This design review covers a three-helix minibinder aimed at a glyoxalase from Spirochaetota; the target sequence may be one domain of the full protein. Everything said here about structure and binding comes from computational prediction, not from measurement.

Target sequence: MSINARFVHINIVTENVDRLVVFYQKVFGCKKIGSDRDLKGKWFDEATSIPNAHVQGCHLLMPGYDENGPTIEVFSYKTPYTGNNKLINASGFSHIAFIVDNVDLALDEIIAFGGSRLGETVSTEINGIGNIKFVYAKDPDGNIIELQSWKK

Starting design: RSSRSFSDDMSESEEEYLEEAIKRFAALLKRYIRELKELKASGDDDEEEEEYLRERIAYTMARIKYLQSQVGDEGGSEDVEEAIELYLYN

Here is the predicted structure of the unmutated complex.
């Protein structure tokens, strides 16, 4: 027996919400959904365990879904903590992935909008599924994105 | 003098972001043109790599043209003209 659940979002904390929102909108066709968020107060301090916590941001609907699909929640805190560089093999949430028509062209879009390549583009056969071509990349904040395309 | 089409509704920060994207596409275009010239000068007969580079060049030129239409004619023009000239003289 398991808990009844539905996946709703991942969250990205950034010091520049507007830049990251434009990146995901222009590169992946994510769409702003719902109202902008502005969360603060004692209840939020208690929820986050951060004194005087105050966050602003929004949700971006992921491509390929109707309005009930999952989102990227993009938040900035008024009292930010800047972490270390994100490594693909570090413990925790590692990356998100998008299926695209052409990995090479999608990577050029990422680079043009302020992202970067992480590793080399590779192709391999997955038994019983097909040939995958993929590359790891980074958004402008260094969050890791996987681009993939499939041939049968 | 300014374009009145869809760019009239674009925010100032979004316009700046698109202008930066034009510059980065221009840098990619210049890199791919240089790589194509180096491939042809090497005497290597690598049809697959040449087709790959030509596809990236064509795509990048089309993307620059599209983004320039969104922000008007002033965004990134010098870098784009230089890259096109490099392509034409390969």
């Amino acid at each position: 027996m398991s808990i009844n659940a539905r996946f709703v979002h991942i969250n990205i904390v950034t010091e520049n919400v507007d830049r990251l929102v434009v990146f995901y909108q222009k590169v992946f066709g994510c769409k702003k959904i719902g109202s902008d968020r502005d969360l603060k107060g004692k209840w939020f301090d208690e929820a986050t365990s951060i004194p005087n916590a105050h966050v602003q941001g929004c949700h971006l609907l992921m491509p390929g879904y109707d309005e009930n699909g999952p989102t990227i929640e993009v938040f900035s805190y008024k009292t930010p903590y800047t972490g270390n560089n994100k490594l693909i093999n570090a413990s925790g949430f590692s990356h998100i992935a998008f299926i695209v028509d052409n990995v090479d062209l999608a990577l050029d879009e990422i680079i043009a909008f302020g992202g970067s390549r992480l590793g080399e583009t590779v192709s391999t056969e997955i038994n019983g599924i097909g040939n995958i071509k993929f590359v790891y990349a980074k958004d402008p904040d260094g969050n890791i994105i996987e681009l993939q395309s499939w041939k049968k | 003098r300014s374009s009145r089409s869809f760019s009239d509704d674009m925010s100032e920060s979004e316009e700046e972001y698109l202008e930066e994207a034009i510059k980065r596409f221009a840098a990619l275009l210049k890199r791919y043109i240089r790589e194509l010239k180096e491939l042809k000068a090497s005497g290597d007969d690598d049809e697959e790599e040449e087709e790959y580079l030509r596809e990236r060049i064509a795509y990048t030129m089309a993307r620059i043209k599209y983004l320039q239409s969104q922000v008007g004619d002033e965004g990134g023009s010098e870098d784009v003209e230089e890259a096109i000239e490099l392509y034409l003289y390969n």

The starting design sits on the target through its second and third helices. From helix 2, the binder's Tyr17, Leu18, Ala21, Phe25 and Leu28 lie along a largely nonpolar strip of the target that includes Val22, Ile111, Ala112 and Phe113. Tyr17 also hydrogen-bonds to the backbone of target Phe113, and Arg24 does the same with target Ala112. Further along helix 2, Tyr32 reaches target Asp108.

Helix 3 faces a more acidic patch. The binder's Arg56 pairs with target Asp108, Arg63 pairs with target Glu109, and Tyr59 hydrogen-bonds to that same Glu109 while resting on target Leu105. Tyr52 lies against target Asp104. At another edge, the binder's Glu14 forms a salt bridge with target Lys26. This is the first working design, and each variant below is compared with the working design of its moment.

## Variant 1: phenylalanine in place of Tyr52

Phenylalanine in place of Tyr52, on helix 3, leaves the predicted binding about the same, so the working design stays as it is. Tyr52 rests against target Asp104 without a hydrogen bond to it, and Phe52 occupies the same spot with the same contact. The substitution removes only a hydroxyl, which probably contributes little here because no partner is modelled for it.

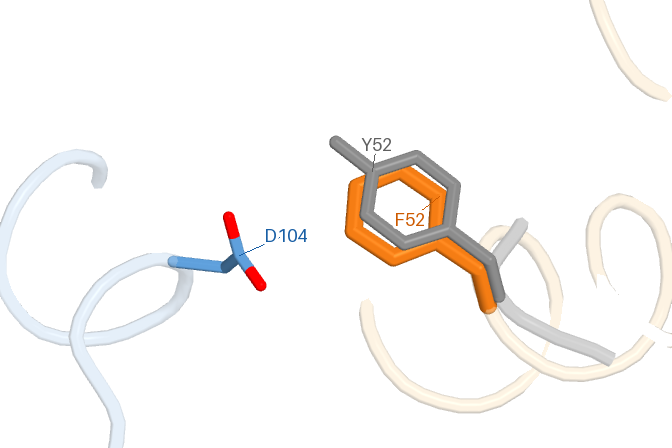
Phenylalanine in place of the binder's Tyr52 beside target Asp104, with the old side chain in gray, the new one in orange and the target residue in blue. Only one of the repeated predictions is pictured each time, with dashes for its possible hydrogen bonds; the description keeps to bonds found in a majority of the models.

## Variant 2: methionine in place of Phe25

With methionine in place of Phe25, in the middle of helix 2, the variant scores level with the working design and is not carried forward. Phe25 lies against target Glu109 and Ala112, and Met25 touches the same two residues. Both side chains are large and nonpolar, which likely explains why one can stand in for the other. An aromatic ring does not appear to be essential at this position.

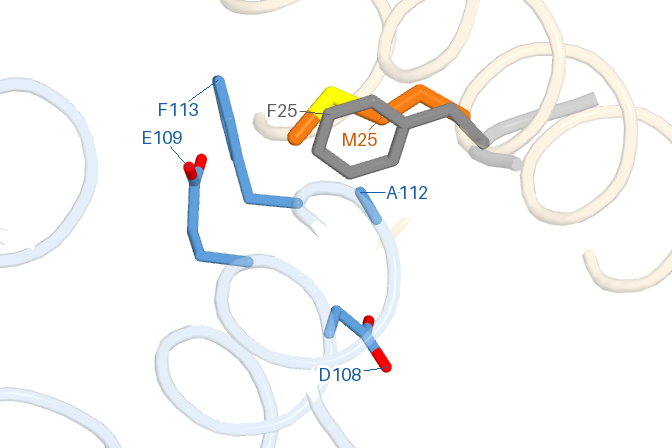
Methionine in place of the binder's Phe25, shown with target Asp108, Glu109, Ala112 and Phe113.

## Variant 3: leucine in place of Tyr17, alanine in place of Leu18, glutamine in place of Phe25

This variant carries three substitutions on helix 2: leucine in place of Tyr17, alanine in place of Leu18 and glutamine in place of Phe25. It is far inferior by the score, and the working design is kept.

In the working design, Tyr17 covers target Arg19, Val22 and Phe113 and hydrogen-bonds to the backbone of Phe113. Leu18 touches target Lys26 and Phe113, while Phe25 covers Glu109 and Ala112. For the variant, the prediction does not settle on a dependable placement, so its new contacts cannot be read. A plausible reason for the drop is the joint loss of aromatic and nonpolar surface opposite a nonpolar strip. The three substitutions arrive together, so none can be blamed alone.

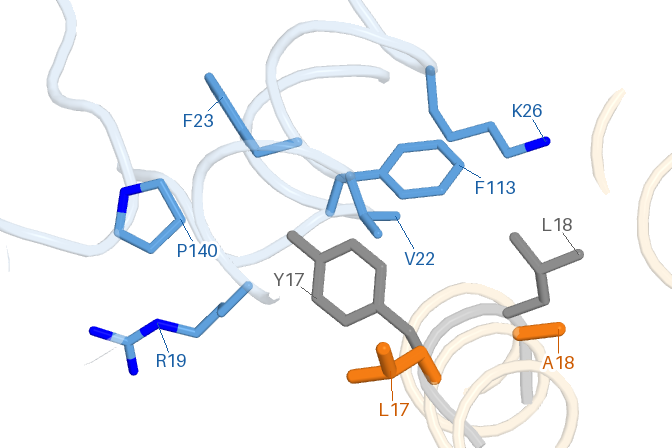
Leucine in place of Tyr17 and alanine in place of Leu18, with the variant laid onto the earlier design's pose near target Arg19, Val22, Phe23, Lys26, Phe113 and Pro140.

## Variant 4: aspartate in place of Glu55

Aspartate in place of Glu55, on helix 3, makes no real difference to the predicted binding, and the working design is unchanged. Glu55 only grazes target Asn102 and Leu105, and the shorter Asp55 has no lasting contact with the target. Little is lost, presumably because little was there: the charge is the same and the original contact was marginal.

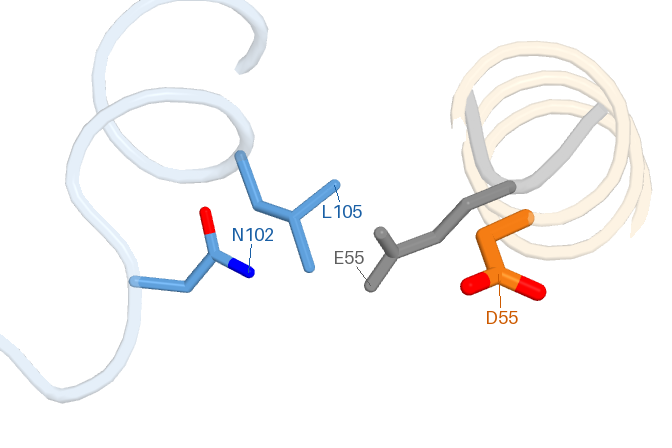
Aspartate in place of the binder's Glu55, near target Asn102 and Leu105.

## Variant 5: tryptophan in place of Tyr17, phenylalanine in place of Leu28, alanine in place of Arg63

Here tryptophan replaces Tyr17 and phenylalanine replaces Leu28, both on helix 2, while alanine replaces Arg63 on helix 3. The variant is predicted to bind much worse, and it is set aside.

Before the change, Tyr17 has its contacts around target Phe113, Leu28 rests on target Asp108 and Ile111, and Arg63 forms a salt bridge with target Glu109. Afterwards the binder has no reliable modelled position, so the fate of each contact is unknown. One likely contributor is the loss of positive charge opposite Glu109, since alanine cannot replace that pairing. The two larger aromatic side chains may matter as well, and this variant cannot separate the effects.

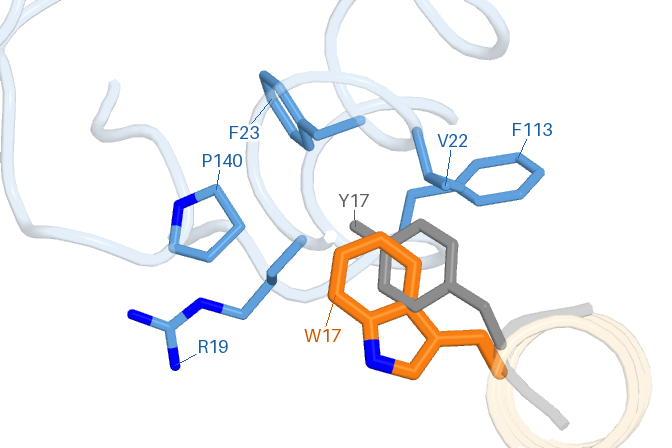
Tryptophan in place of the binder's Tyr17, near target Arg19, Val22, Phe23, Phe113 and Pro140.

## Variant 6: glutamate in place of Gln70

Glutamate in place of Gln70, near the end of helix 3, gives a variant that is superior by the score and becomes the working design. Gln70 has no lasting contact with the target, whereas Glu70 forms a salt bridge with target Lys26. Elsewhere, the binder's Phe25 now also touches target Phe113, while Arg56 loses its hydrogen bond to the backbone of target Asp104.

The new pairing of opposite charges is the likeliest source of the gain. Because this is a single substitution, the improvement belongs to it, although the shifts at Phe25 and Arg56 may play a part in how it arises.

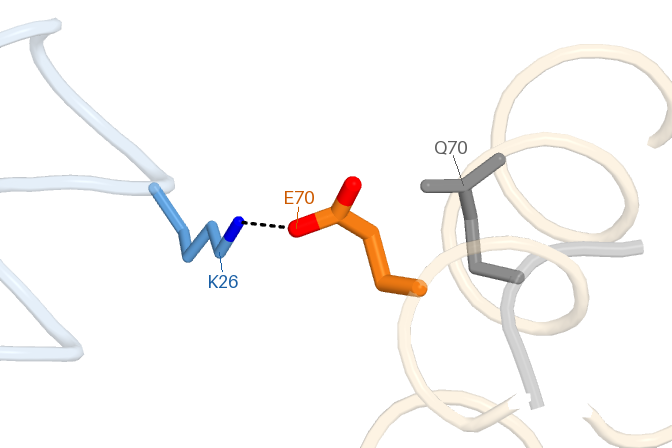
Glutamate in place of the binder's Gln70, facing target Lys26.

## Variant 7: glutamate in place of Tyr17, tryptophan in place of Glu20, threonine in place of Arg56

Glutamate in place of Tyr17 and tryptophan in place of Glu20 alter helix 2, and threonine in place of Arg56 alters helix 3. The modelled interface deteriorates sharply, and the working design stays put.

Glu17 still lies against target Arg19 and Val22, but it loses both the contact with target Phe113 and the hydrogen bond to that residue's backbone. Trp20 does no more than Glu20 did, with only a marginal touch on target Ala112. Thr56 gives up the salt bridge that Arg56 makes with target Asp108 and is left grazing Asp108 and Leu105. Nearby, Phe25 loses target Phe113 and Tyr59 no longer rests against target Glu109. The lost charge pairing at position 56 probably hurts, but the combination does not show how much each substitution costs.

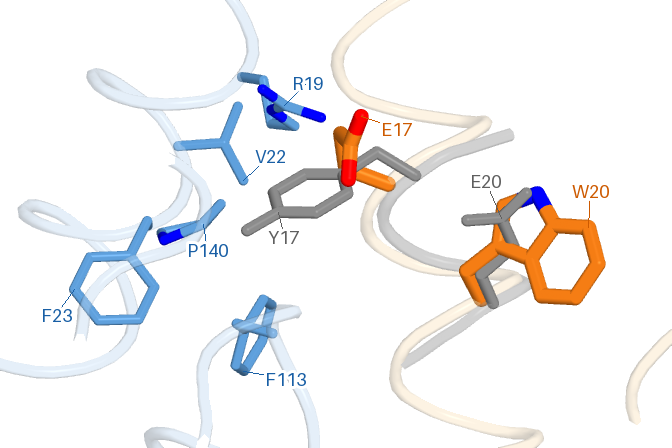
Glutamate in place of Tyr17 and tryptophan in place of Glu20, near target Arg19, Val22, Phe23, Phe113 and Pro140.

## Variant 8: glutamate in place of Phe25, isoleucine in place of Leu28, histidine in place of Tyr59

Two substitutions fall on helix 2, glutamate in place of Phe25 and isoleucine in place of Leu28, and one on helix 3, histidine in place of Tyr59. This variant is predicted to bind far worse than the working design, which is retained.

Phe25 had been resting on target Glu109, Ala112 and Phe113, Leu28 on target Asp108, and Tyr59 on target Leu105 and Glu109 with a hydrogen bond to Glu109. No trustworthy arrangement emerges for the variant, so its contacts stay unread. Glu25 is a reasonable suspect, because it would bring negative charge to a place occupied by nonpolar residues and the acidic Glu109. That remains an inference, as the three substitutions are not separated.

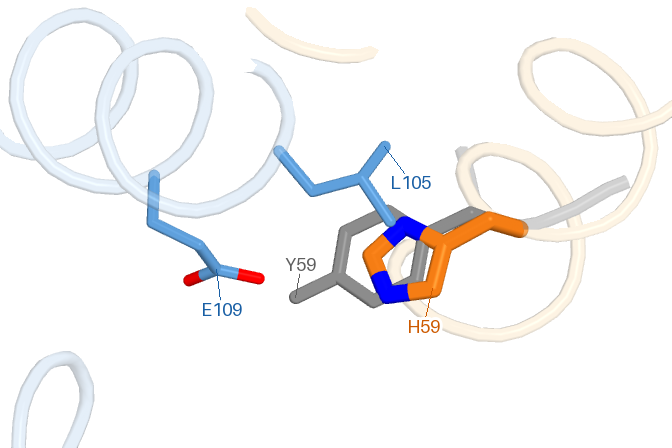
Histidine in place of the binder's Tyr59, with the variant laid onto the earlier design's pose near target Leu105 and Glu109.

## Variant 9: alanine in place of Tyr32, isoleucine in place of Tyr52, histidine in place of Tyr59

This variant puts alanine in place of Tyr32 on helix 2, and isoleucine in place of Tyr52 and histidine in place of Tyr59 on helix 3. The modelled interface improves, and all three substitutions pass into the working design.

Ala32 has no lasting contact with the target, so the hydrogen bond from Tyr32 to target Asp108 is gone. Ile52 rests more firmly on target Asp104 than Tyr52 did. His59 preserves what Tyr59 had: contact with target Leu105 and Glu109, and a hydrogen bond to Glu109. Leu28 also gains contact with target Ile111. These contacts do not fully explain the gain, and the credit cannot be divided among the three. Still, histidine is evidently acceptable at position 59 in this setting, probably because it too is a polar ring able to hydrogen-bond.

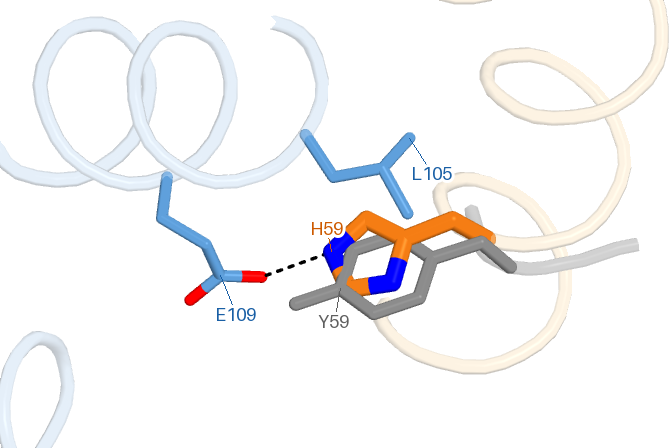
Histidine in place of the binder's Tyr59, near target Leu105 and Glu109.

## Variant 10: arginine in place of Gly76

Arginine in place of Gly76, in a loop after helix 3, produces a variant on a par with the working design, which is not replaced. Neither the glycine nor the arginine has a lasting contact with the target. The binder's Arg63 does pick up a hydrogen bond to the backbone of target Lys26, but this brings no predicted benefit. The added positive charge likely matters little because it has no partner on the target.

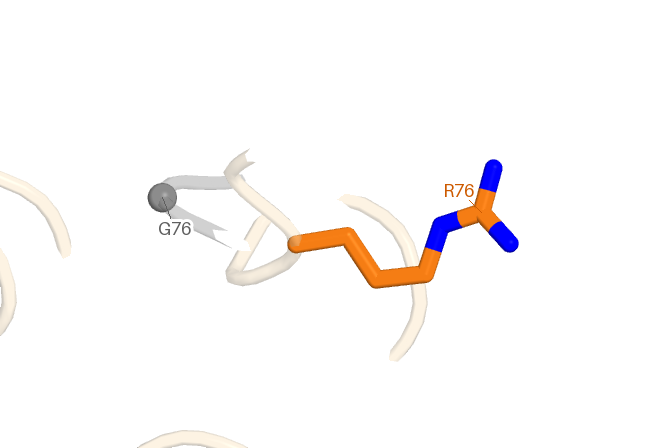
Arginine in place of the binder's Gly76, with the old binder laid onto the new pose and no target residue close enough to be drawn.

## Variant 11: alanine in place of Ser13

Alanine in place of Ser13, early in helix 2, has no appreciable effect on the predicted binding, and the working design carries on unaltered. Serine has no lasting contact with the target at this position, and neither does alanine. Exchanging one small side chain for another away from the interface would be expected to change little.

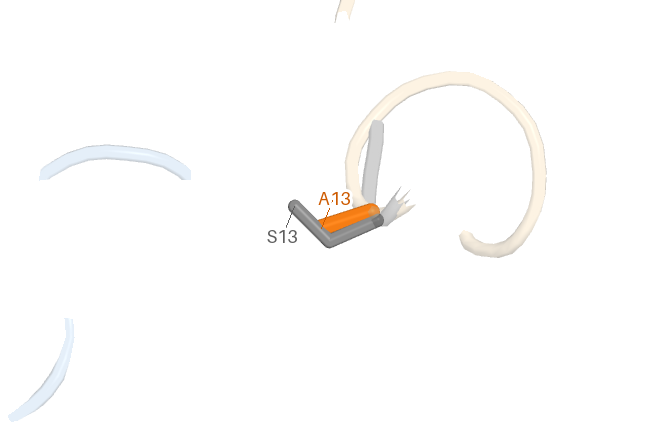
Alanine in place of the binder's Ser13, with no target residue close enough to be drawn.

## Variant 12: leucine in place of His59

Leucine in place of His59, on helix 3, leaves the variant far inferior by the score, so the histidine stays. His59 rests on target Leu105 and Glu109 and hydrogen-bonds to Glu109. Leu59 only brushes Leu105 and has lost Glu109 altogether.

The damage spreads through the model. Leu28 lets go of target Ile111, Ile52 of target Asp104, and Glu55 of its hydrogen bond to target Asn102. Arg63 gains a hydrogen bond to the backbone of target Lys26, which does not compensate. The likely cause is that leucine, being nonpolar, cannot hydrogen-bond to the acidic Glu109. As the only substitution made, it accounts for the whole drop.

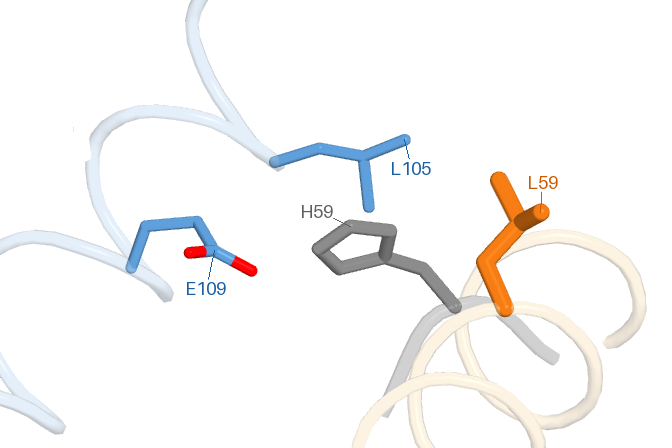
Leucine in place of the binder's His59, near target Leu105 and Glu109.

## Variant 13: threonine in place of Leu18

Threonine in place of Leu18, on helix 2, is neither better nor worse in predicted binding, and leucine remains in the working design. Leu18 makes only slight contact with target Val22 and Phe113, and Thr18 makes similarly slight contact with Lys26 and Phe113.

Its surroundings move more than the residue itself. Tyr17 leaves target Phe113, giving up the backbone hydrogen bond, and turns to target Asn16 and Asp18. Glu14 gains a salt bridge with target Lys26, while His59 no longer rests against target Glu109. These gains and losses may offset one another, though the contacts alone cannot settle that.

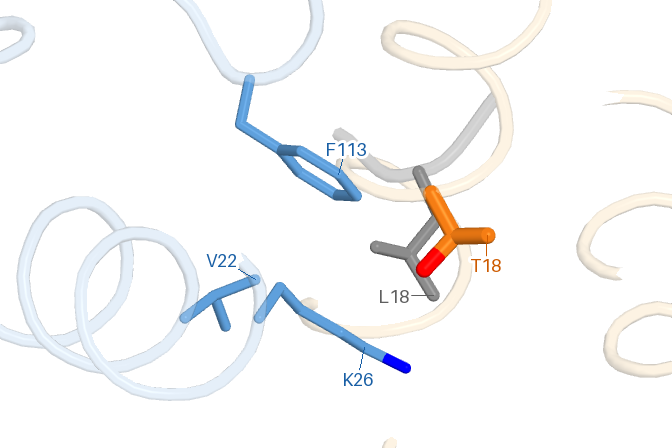
Threonine in place of the binder's Leu18, near target Val22, Lys26 and Phe113.

## Variant 14: glutamate in place of Arg31

Glutamate in place of Arg31, on helix 2, yields a variant indistinguishable from the working design, and the arginine is kept. Neither side chain has a lasting contact with the target, though Arg56 now lies against target Asp108. Even a full reversal of charge seems to matter little here, presumably because nothing on the target is close enough to respond strongly.

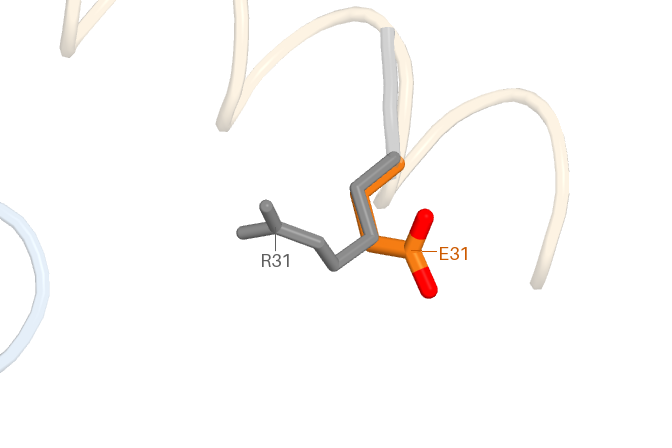
Glutamate in place of the binder's Arg31, with no target residue close enough to be drawn.

## Variant 15: threonine in place of Asp73

Threonine in place of Asp73, in the loop after helix 3, brings no meaningful change in predicted binding, and the working design is left alone. Both the aspartate and the threonine lack lasting contact with the target. Losing a negative charge probably costs nothing when that charge has no partner.

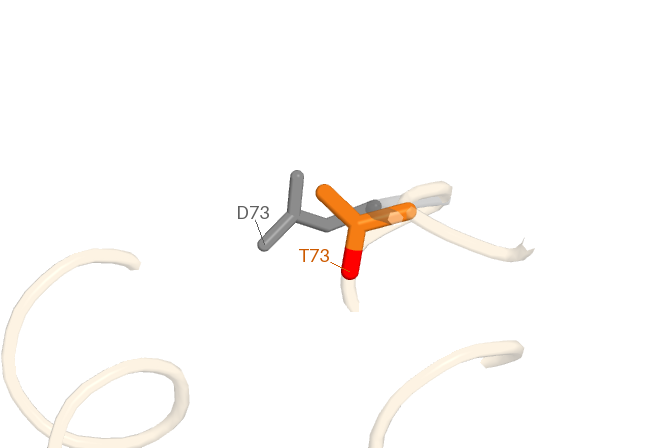
Threonine in place of the binder's Asp73, with no target residue close enough to be drawn.

## The final design

The best design overall is the one set by variant 9. It differs from the start by alanine at position 32, isoleucine at 52, histidine at 59 and glutamate at 70. It is predicted to bind better than the starting design, with a confidently modelled interface.

Final design: RSSRSFSDDMSESEEEYLEEAIKRFAALLKRAIRELKELKASGDDDEEEEEILRERIAHTMARIKYLQSEVGDEGGSEDVEEAIELYLYN

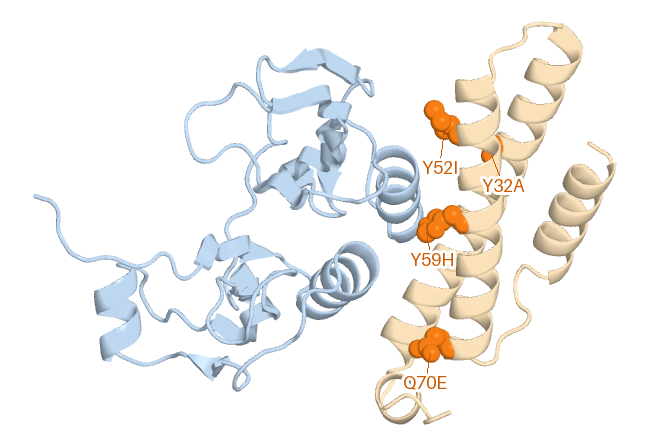
The whole final complex, with the target in pale blue, the binder in pale orange and the side chains that differ from the start as orange spheres.

## What this target wants from a binder

The predictions favor a binder that answers two kinds of surface at once: a nonpolar strip around target Val22, Ala112 and Phe113, and charged residues beside it.

The clearest lessons come from single substitutions on helix 3. Position 59 needs a side chain that can hydrogen-bond to target Glu109. Tyrosine and histidine both do so in the models, while leucine brings a large loss. Position 70 favors glutamate, which pairs with target Lys26. Position 52 is more forgiving: phenylalanine matches tyrosine, and isoleucine belongs to an improved combination.

On helix 2, position 25 accepts phenylalanine or methionine, while glutamine and glutamate appear only in combinations that fail badly. A large nonpolar side chain is therefore the safer choice. Tyrosine at 17 is also worth keeping, since leucine, tryptophan and glutamate all occur in much worse variants, but none of them is tested alone. The same doubt covers Leu28, Arg56 and Arg63. The two arginines suit target Asp108 and Glu109 by charge, so giving them up looks risky. Position 18 tolerates threonine.

The main things to avoid are nonpolar side chains that abandon Glu109 and, more tentatively, negative charge against the nonpolar strip. Changes at positions 13, 31, 73 and 76, which lie away from the target, have little predicted effect, so effort is better spent where the two helices meet it.